Biochemist: A phenylalanine on a helix sits amid this site on a C-type lectin domain-containing protein from Heterotremata.

The target is: MSLLHQVIVASLAAFVAAQCPMDFFESGGRCYSVIDKPGVNMTWEECRGFCVLKGEGGEMATDLATFDNAEQLEAFSITWLDISQTIPEHPYMWIGAHKMDGEWMTLDGTKITLQNLMWHVGHPHDMGINVFLEDISKTTGDNSYGRLYYSCTMGMHEHHSRCLCGAK

The starting minibinder is: RREASDAELEARFSEAIRFAPRLGGIDITPETIDDPEALAFIFEIMPGIDLSDPRTRRVLRRAAERREEERR

Backbone model:
């Protein structure tokens, strides 16, 4: 018996609005989808466009994913590490956070503080404007953190071939 | 509640079509729009859209035609 099957059934019984749209999966009470295009560099704006399009015709609004707190990010990290064991070399994915008027904010307007979220060592950088998730265990080798961290950049380089979408 | 107008849906399809070459998909044109690969790409990007619906297909074709007209 699949644990995924049991989770889906329980979600239907308790939270109709928590039922995830097509191509989305549940983690920590939220719905996510990963657009993964190996070998294709996508900008943060392109990823946002993709994530918004995914919700067209559906019941839930979609955009780049956000996290309310470190626990939610940790829950997603565990789910993603489990899923991504069959997908090699995908260290970066864009999320719904950026710098606006000198402040780091989610796309839904929530201020990001250093105490509430797990920034990668040395982040955020003053020059960064867009946020992505970095898999430390896949980029730095040992120490098997198994966790995703917030990193930032101007969105100008690196192989950002993934978009993390969230449904509300 | 509100269903997307033809113009709104066309704008969404136009955006999706512009992404196709960028993401390694086939170029989506009036000549390729009925190819399984083209329809699969649209479904991948917009899985909530019913591509069996005739109105939806007409709007998608119109978007492909507009994209073709914009090329040099």
């Amino acid at each position: 018996m699949s644990l995924l099957h049991q989770v889906i059934v329980a979600s239907l019984a308790a939270f109709v609005a928590a039922q995830c749209p097509m191509d989305f999966f549940e983690s920590g009470g939220r719905c996510y989808s990963v657009i993964d295009k190996p070998g294709v560099n996508m900008t943060w704006e392109e990823c946002r466009g993709f994530c918004v399009l995914k919700g067209e015709g559906g019941e839930m609004a979609t955009d780049l994913a956000t996290f309310d707190n470190a626990e939610q990010l940790e829950a997603f990290s565990i789910t993603w590490l489990d899923i991504s064991q069959t997908i090699p070399e995908h260290p970066y994915m864009w999320i719904g956070a950026h710098k606006m008027d000198g402040e780091w904010m989610t796309l839904d307007g929530t201020k990001i503080t250093l105490q509430n979220l797990m920034w990668h060592v040395g982040h955020p950088h003053d020059m960064g404007i867009n946020v992505f998730l970095e898999d430390i265990s896949k980029t730095t080798g040992d120490n098997s953190y198994g966790r995703l961290y917030y990193s930032c950049t101007m969105g100008m380089h690196e192989h950002h071939s993934r978009c993390l979408c969230g449904a509300k | 509640r509100r269903e997307a107008s033809d113009a709104e849906l066309e704008a969404r399809f136009s955006e999706a079509i512009r992404f196709a070459p960028r993401l390694g998909g086939i170029d989506i044109t009036p000549e390729t729009i009925d190819d399984p690969e083209a329809l699969a790409f649209i479904f991948e990007i917009m899985p909530g859209i019913d591509l069996s619906d005739p109105r939806t297909r007409r709007v998608l074709r119109r978007a492909a035609e507009r994209r073709e007209e914009e090329r040099r």

How do they meet?

Structural biologist: The structures and binding effects, however believable, are all computed rather than measured. The binder's first helix lies against the target helix bearing F50 and L53, with binder R12 and R22 forming salt bridges to target E56 and E46, respectively. Its second helix and the following loop add further contacts.

Biochemist: What does the binder's opening round, F19→L/I49→V, do?

Structural biologist: The predicted effect is positive, making this the baseline for subsequent mutations. On the first helix, L19 keeps target E46, G49 and F50 but releases L53, while loop residue 49 still touches target E56. Smaller side chains may fit better, though neither mutation earns separate credit.

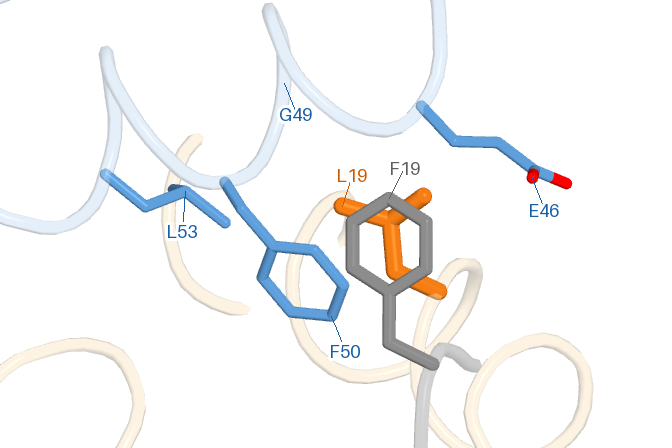
F19→L beside target E46, G49, F50 and L53, with the old side chain gray, the new orange and the target blue. Only one of the repeated predictions is pictured each time, with dashes for its possible hydrogen bonds; the text goes by what most predictions agree on, which may be fewer bonds.

Biochemist: And A4→N/L19→K?

Structural biologist: The calculation strongly disfavors it, finding no reliable binding arrangement. Binder A4 only grazed target E56, whereas L19 lay against target F50, so I suspect the cost of burying lysine's charge.

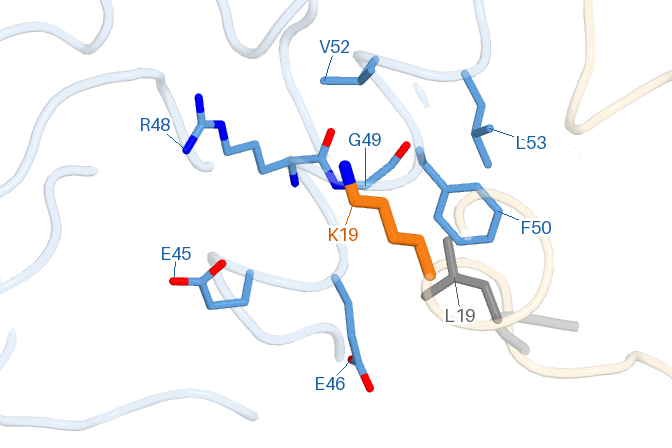
L19→K, overlaid on the earlier pose, near target E46, G49 and F50.

Biochemist: What about D53→S?

Structural biologist: Essentially neutral, so the baseline stays. Neither side chain at this loop position touches the target consistently.

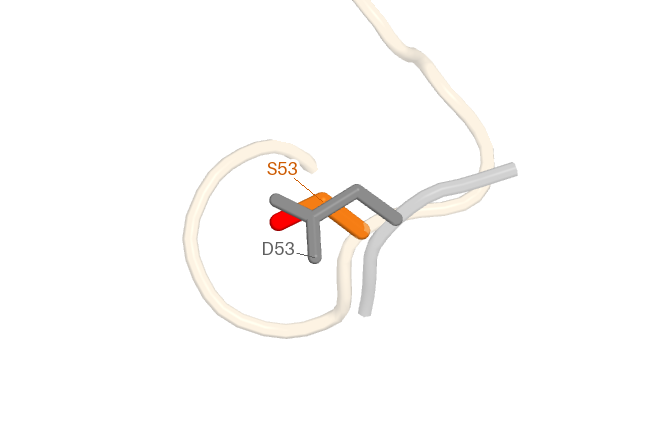
D53→S, with no target residue near enough to draw.

Biochemist: How does G48→Y fare?

Structural biologist: Its predicted effect is strongly negative. The loop glycine brushed target E56 and G57; with tyrosine, the binder cannot be placed confidently. The loop may need glycine's smallness or flexibility.

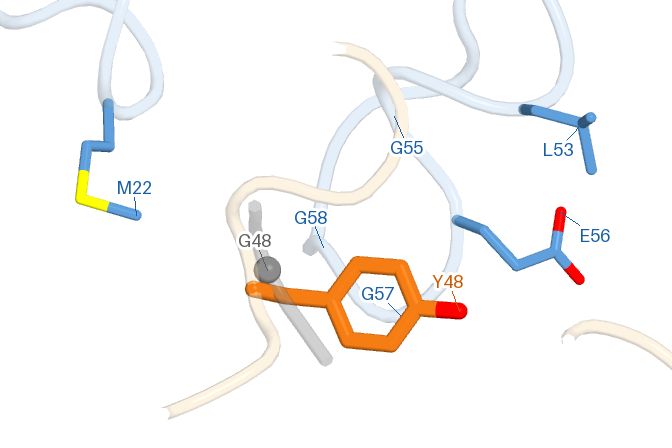
G48→Y near target G55, E56 and G57.

Biochemist: And E15→D/L23→A/E44→D?

Structural biologist: Heavily disfavored, with no dependable pose. Binder E15 had touched target L53, L23 had covered target M42 and F50, and second-helix E44 had paired with target K37. Shortening all three could remove packing and charge pairing together.

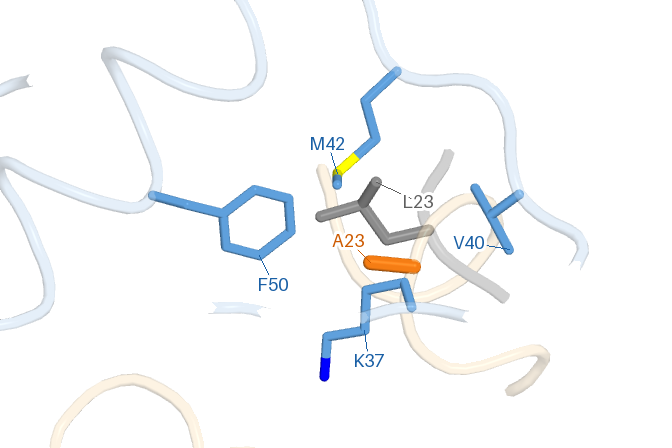
L23→A beside target K37, V40, M42 and F50.

Biochemist: What comes of A4→S/L23→F/R72→Q?

Structural biologist: The calculation favors it, and it becomes the baseline. Binder F23 keeps target M42 and F50 and also reaches K37, V40 and E46. Binder S4 hydrogen-bonds to target E56, while position 72 still makes no lasting contact. The broader ring and the new hydrogen bond are both plausible contributors.

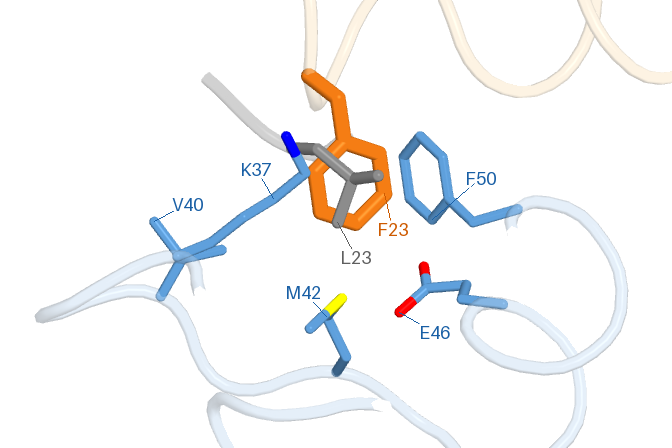
L23→F among target K37, V40, M42, E46 and F50.

Biochemist: What does G48→Y do on this baseline?

Structural biologist: It is again strongly disfavored. Tyrosine now rests on target G55, but binder L9, R12 and E15 lose their packing on target E56, V52 and G49, respectively. Although binder E44 gains polar contacts, accommodating the ring seems to disturb the first helix.

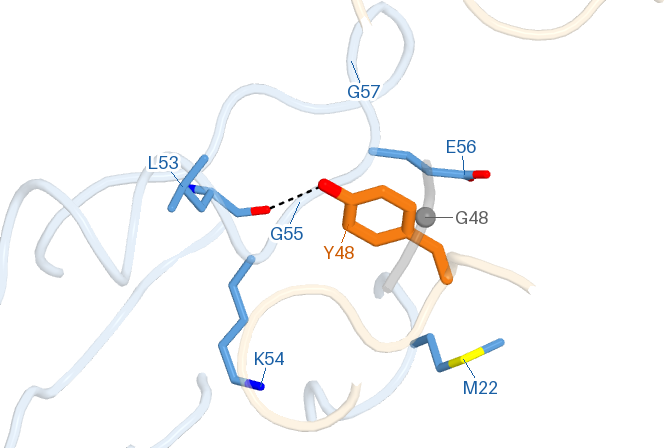
G48→Y near target K54, G55 and E56.

Biochemist: And L19→Y?

Structural biologist: The predicted effect is sharply negative. Tyrosine keeps target F50 but trades E46 and G49 for L53, and binder F23 loses target K37. Its bulk may prevent the helices from sitting snugly together.

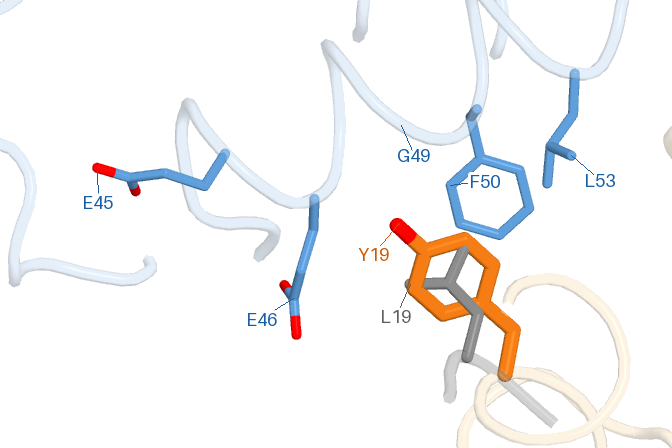
L19→Y beside target E46, G49, F50 and L53.

Biochemist: How about L9→F/A16→L/L19→K?

Structural biologist: Strongly disfavored, without a trustworthy pose. Binder L9 had leaned on target E56, and A16 had skimmed target L53. Lysine facing target F50 is suspect again, though either enlarged residue could also crowd the interface.

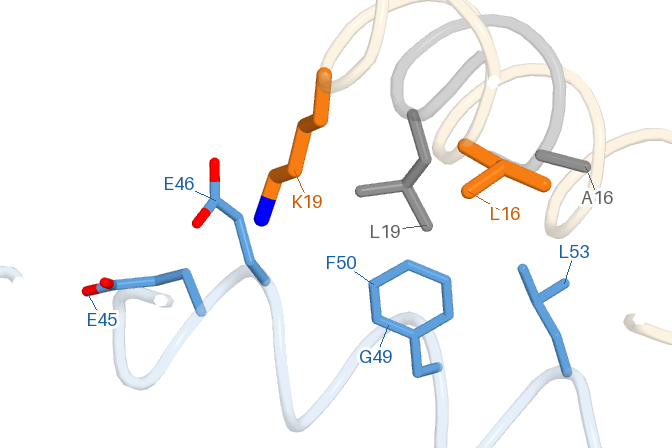
A16→L/L19→K, overlaid on the earlier pose, near target E46, F50 and L53.

Biochemist: What happens with P47→W/V49→H?

Structural biologist: A large negative effect is predicted, and no convincing complex emerges. Binder P47 lightly touched target K54, and V49 sat against target E56. This loop may lack room for larger rings, or depend on proline for its shape.

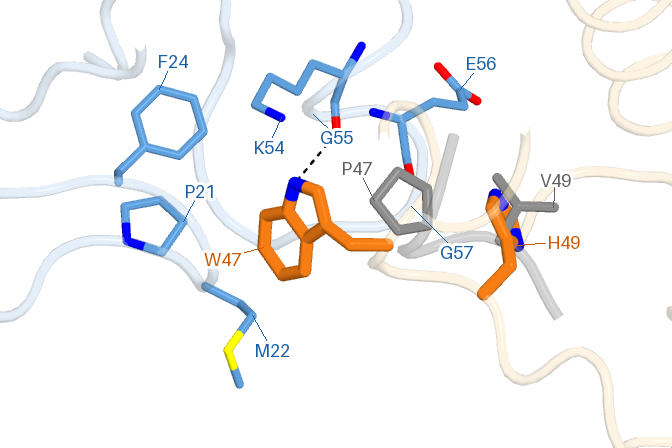
P47→W/V49→H near target M22, K54 and E56.

Biochemist: And E15→K?

Structural biologist: The calculation disfavors it heavily. This first-helix residue keeps target L53 but loses G49. That small change hardly explains so large an effect, though the charge reversal may contribute.

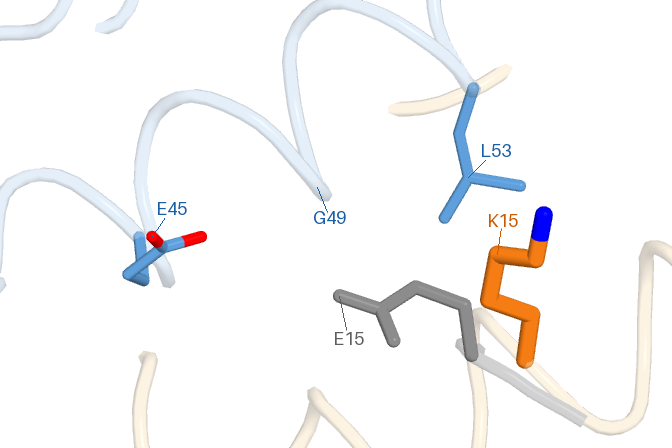
E15→K beside target E45, G49 and L53.

Biochemist: What about E15→T?

Structural biologist: The predicted effect is positive, and T15 joins the baseline. It touches target G49 and L53 just as glutamate did, so the contacts don't explain the gain. A compact, uncharged side chain may better suit that nonpolar patch.

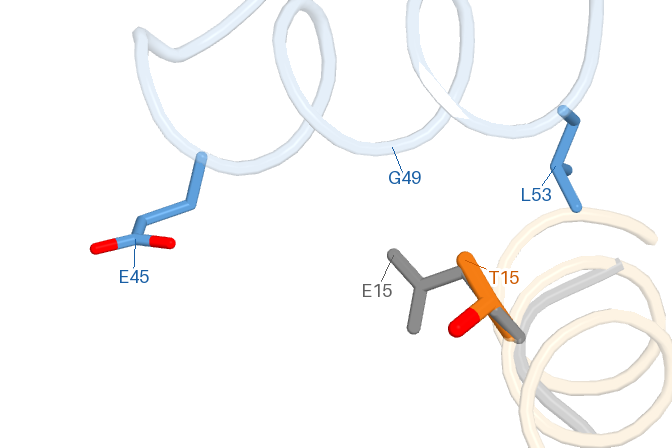
E15→T beside target E45, G49 and L53.

Biochemist: How does S4→Y/L9→R/F23→M do?

Structural biologist: It is disfavored. Binder residues 4 and 9 now only graze target E56, with serine's hydrogen bond gone. Binder M23 keeps target F50 and makes a backbone hydrogen bond to target K37, but lacks the ring's wider packing. Any of these losses could matter.

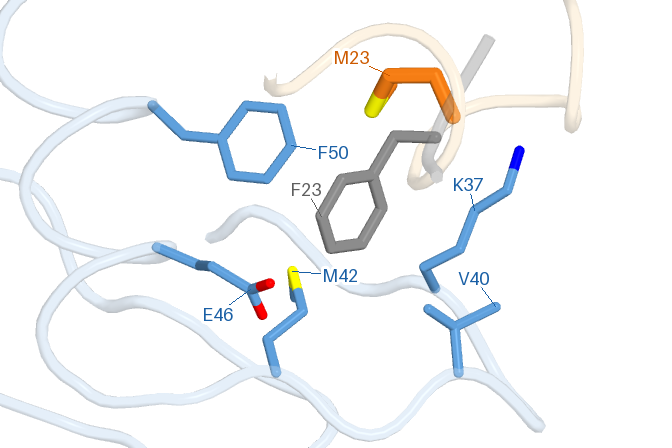
F23→M among target K37, V40, M42 and F50.

Biochemist: And L19→V?

Structural biologist: The predicted effect is severely negative, leaving the binder's placement uncertain. Leucine reached target E46 and F50; valine is shorter and less comfortable in a helix, so it may fail to fill that space.

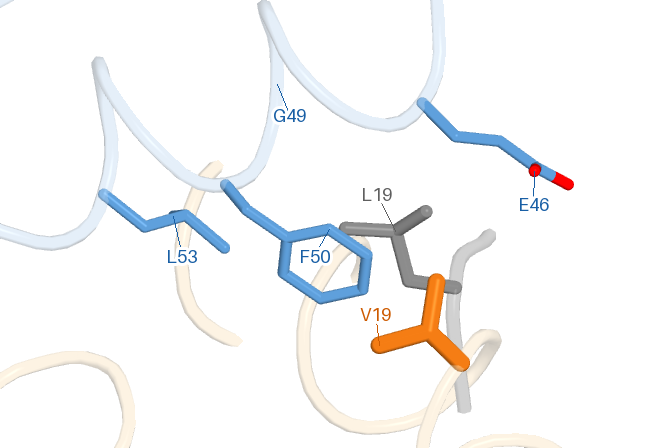
L19→V near target E46, G49 and F50.

Biochemist: What of D34→N/I45→T/R57→Q?

Structural biologist: The prediction barely moves, and the baseline stands. On the second helix, T45 retains target F50 but lets go of L53, which binder A16 now touches. Binder positions 34 and 57 have no persistent contact before or after.

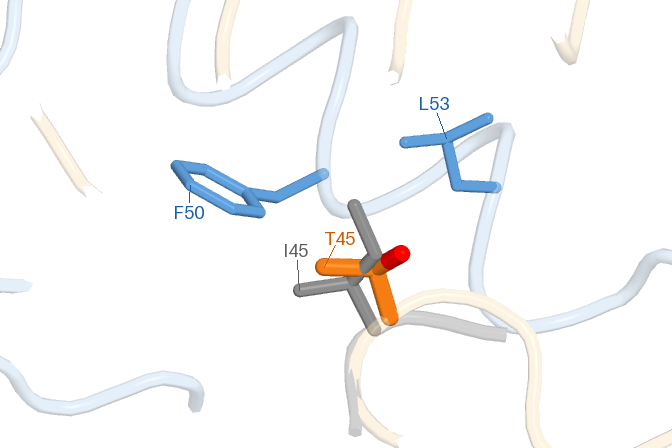
I45→T beside target F50 and L53.

Biochemist: And S4→D/V49→T?

Structural biologist: This round's predicted effect is negative. Aspartate replaces a hydrogen bond to target E56 with a nearby like charge, which probably repels it. Binder T49 scarcely reaches that glutamate and binder L9 loses it, so lost packing may share the blame. A new salt bridge from binder R22 to target E158 apparently cannot compensate.

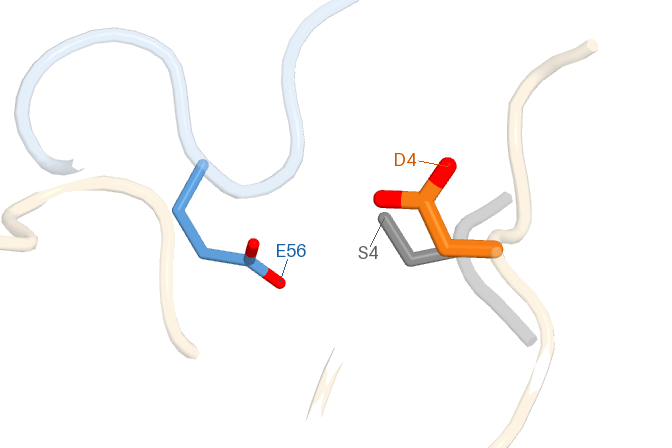
S4→D beside target E56.

Biochemist: What does E37→A/I45→T do?

Structural biologist: It makes no appreciable difference and isn't carried forward. Binder T45 again keeps target F50 without L53, and position 37 makes no steady contact either way. Isoleucine's extra reach looks dispensable.

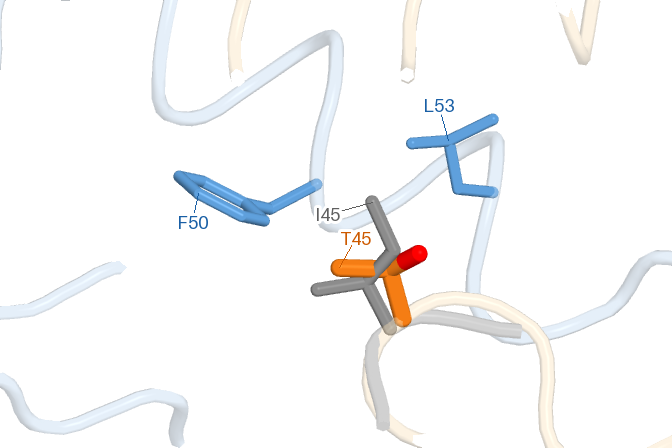
I45→T near target F50 and L53.

Biochemist: Which design comes out best overall?

Structural biologist: The one carrying A4→S/E15→T/F19→L/L23→F/I49→V/R72→Q. The calculation strongly favors it over the start and models its interface confidently.

Its sequence is: RRESSDAELEARFSTAIRLAPRFGGIDITPETIDDPEALAFIFEIMPGVDLSDPRTRRVLRRAAERREEERQ

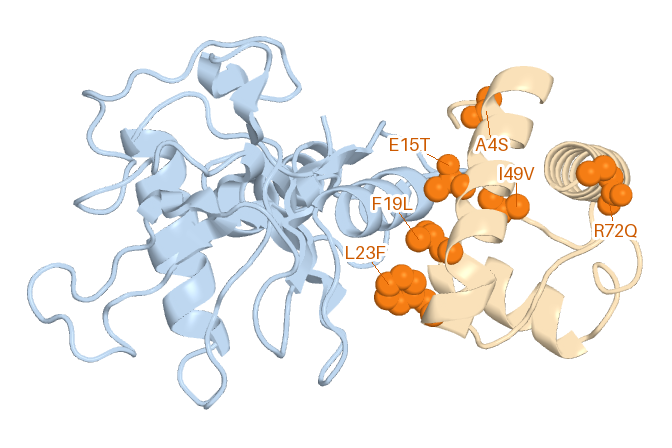
The final complex, with the target pale blue, the binder pale orange and the changed side chains as orange spheres.

Biochemist: So what does this target want from a binder?

Structural biologist: The predictions favor well-fitted nonpolar packing around target F50 and L53. On the binder, that means leucine at 19, compact threonine at 15 and probably a broad aromatic at 23, while 45 appears to accept isoleucine or threonine. Binder R12 and R22 retain salt bridges to target E56 and E46, though neither was varied. Around target E56, the favored binder also offers a small hydrogen-bond donor at 4 and packing from L9, M46 and V49.

The predictions argue against tyrosine or valine at binder position 19, lysine at 15 and tyrosine in place of G48. Less certainly, because these mutations came with others, they discourage lysine at 19, smaller residues at 23, bulky rings at 47 and 49, and a negative charge beside target E56.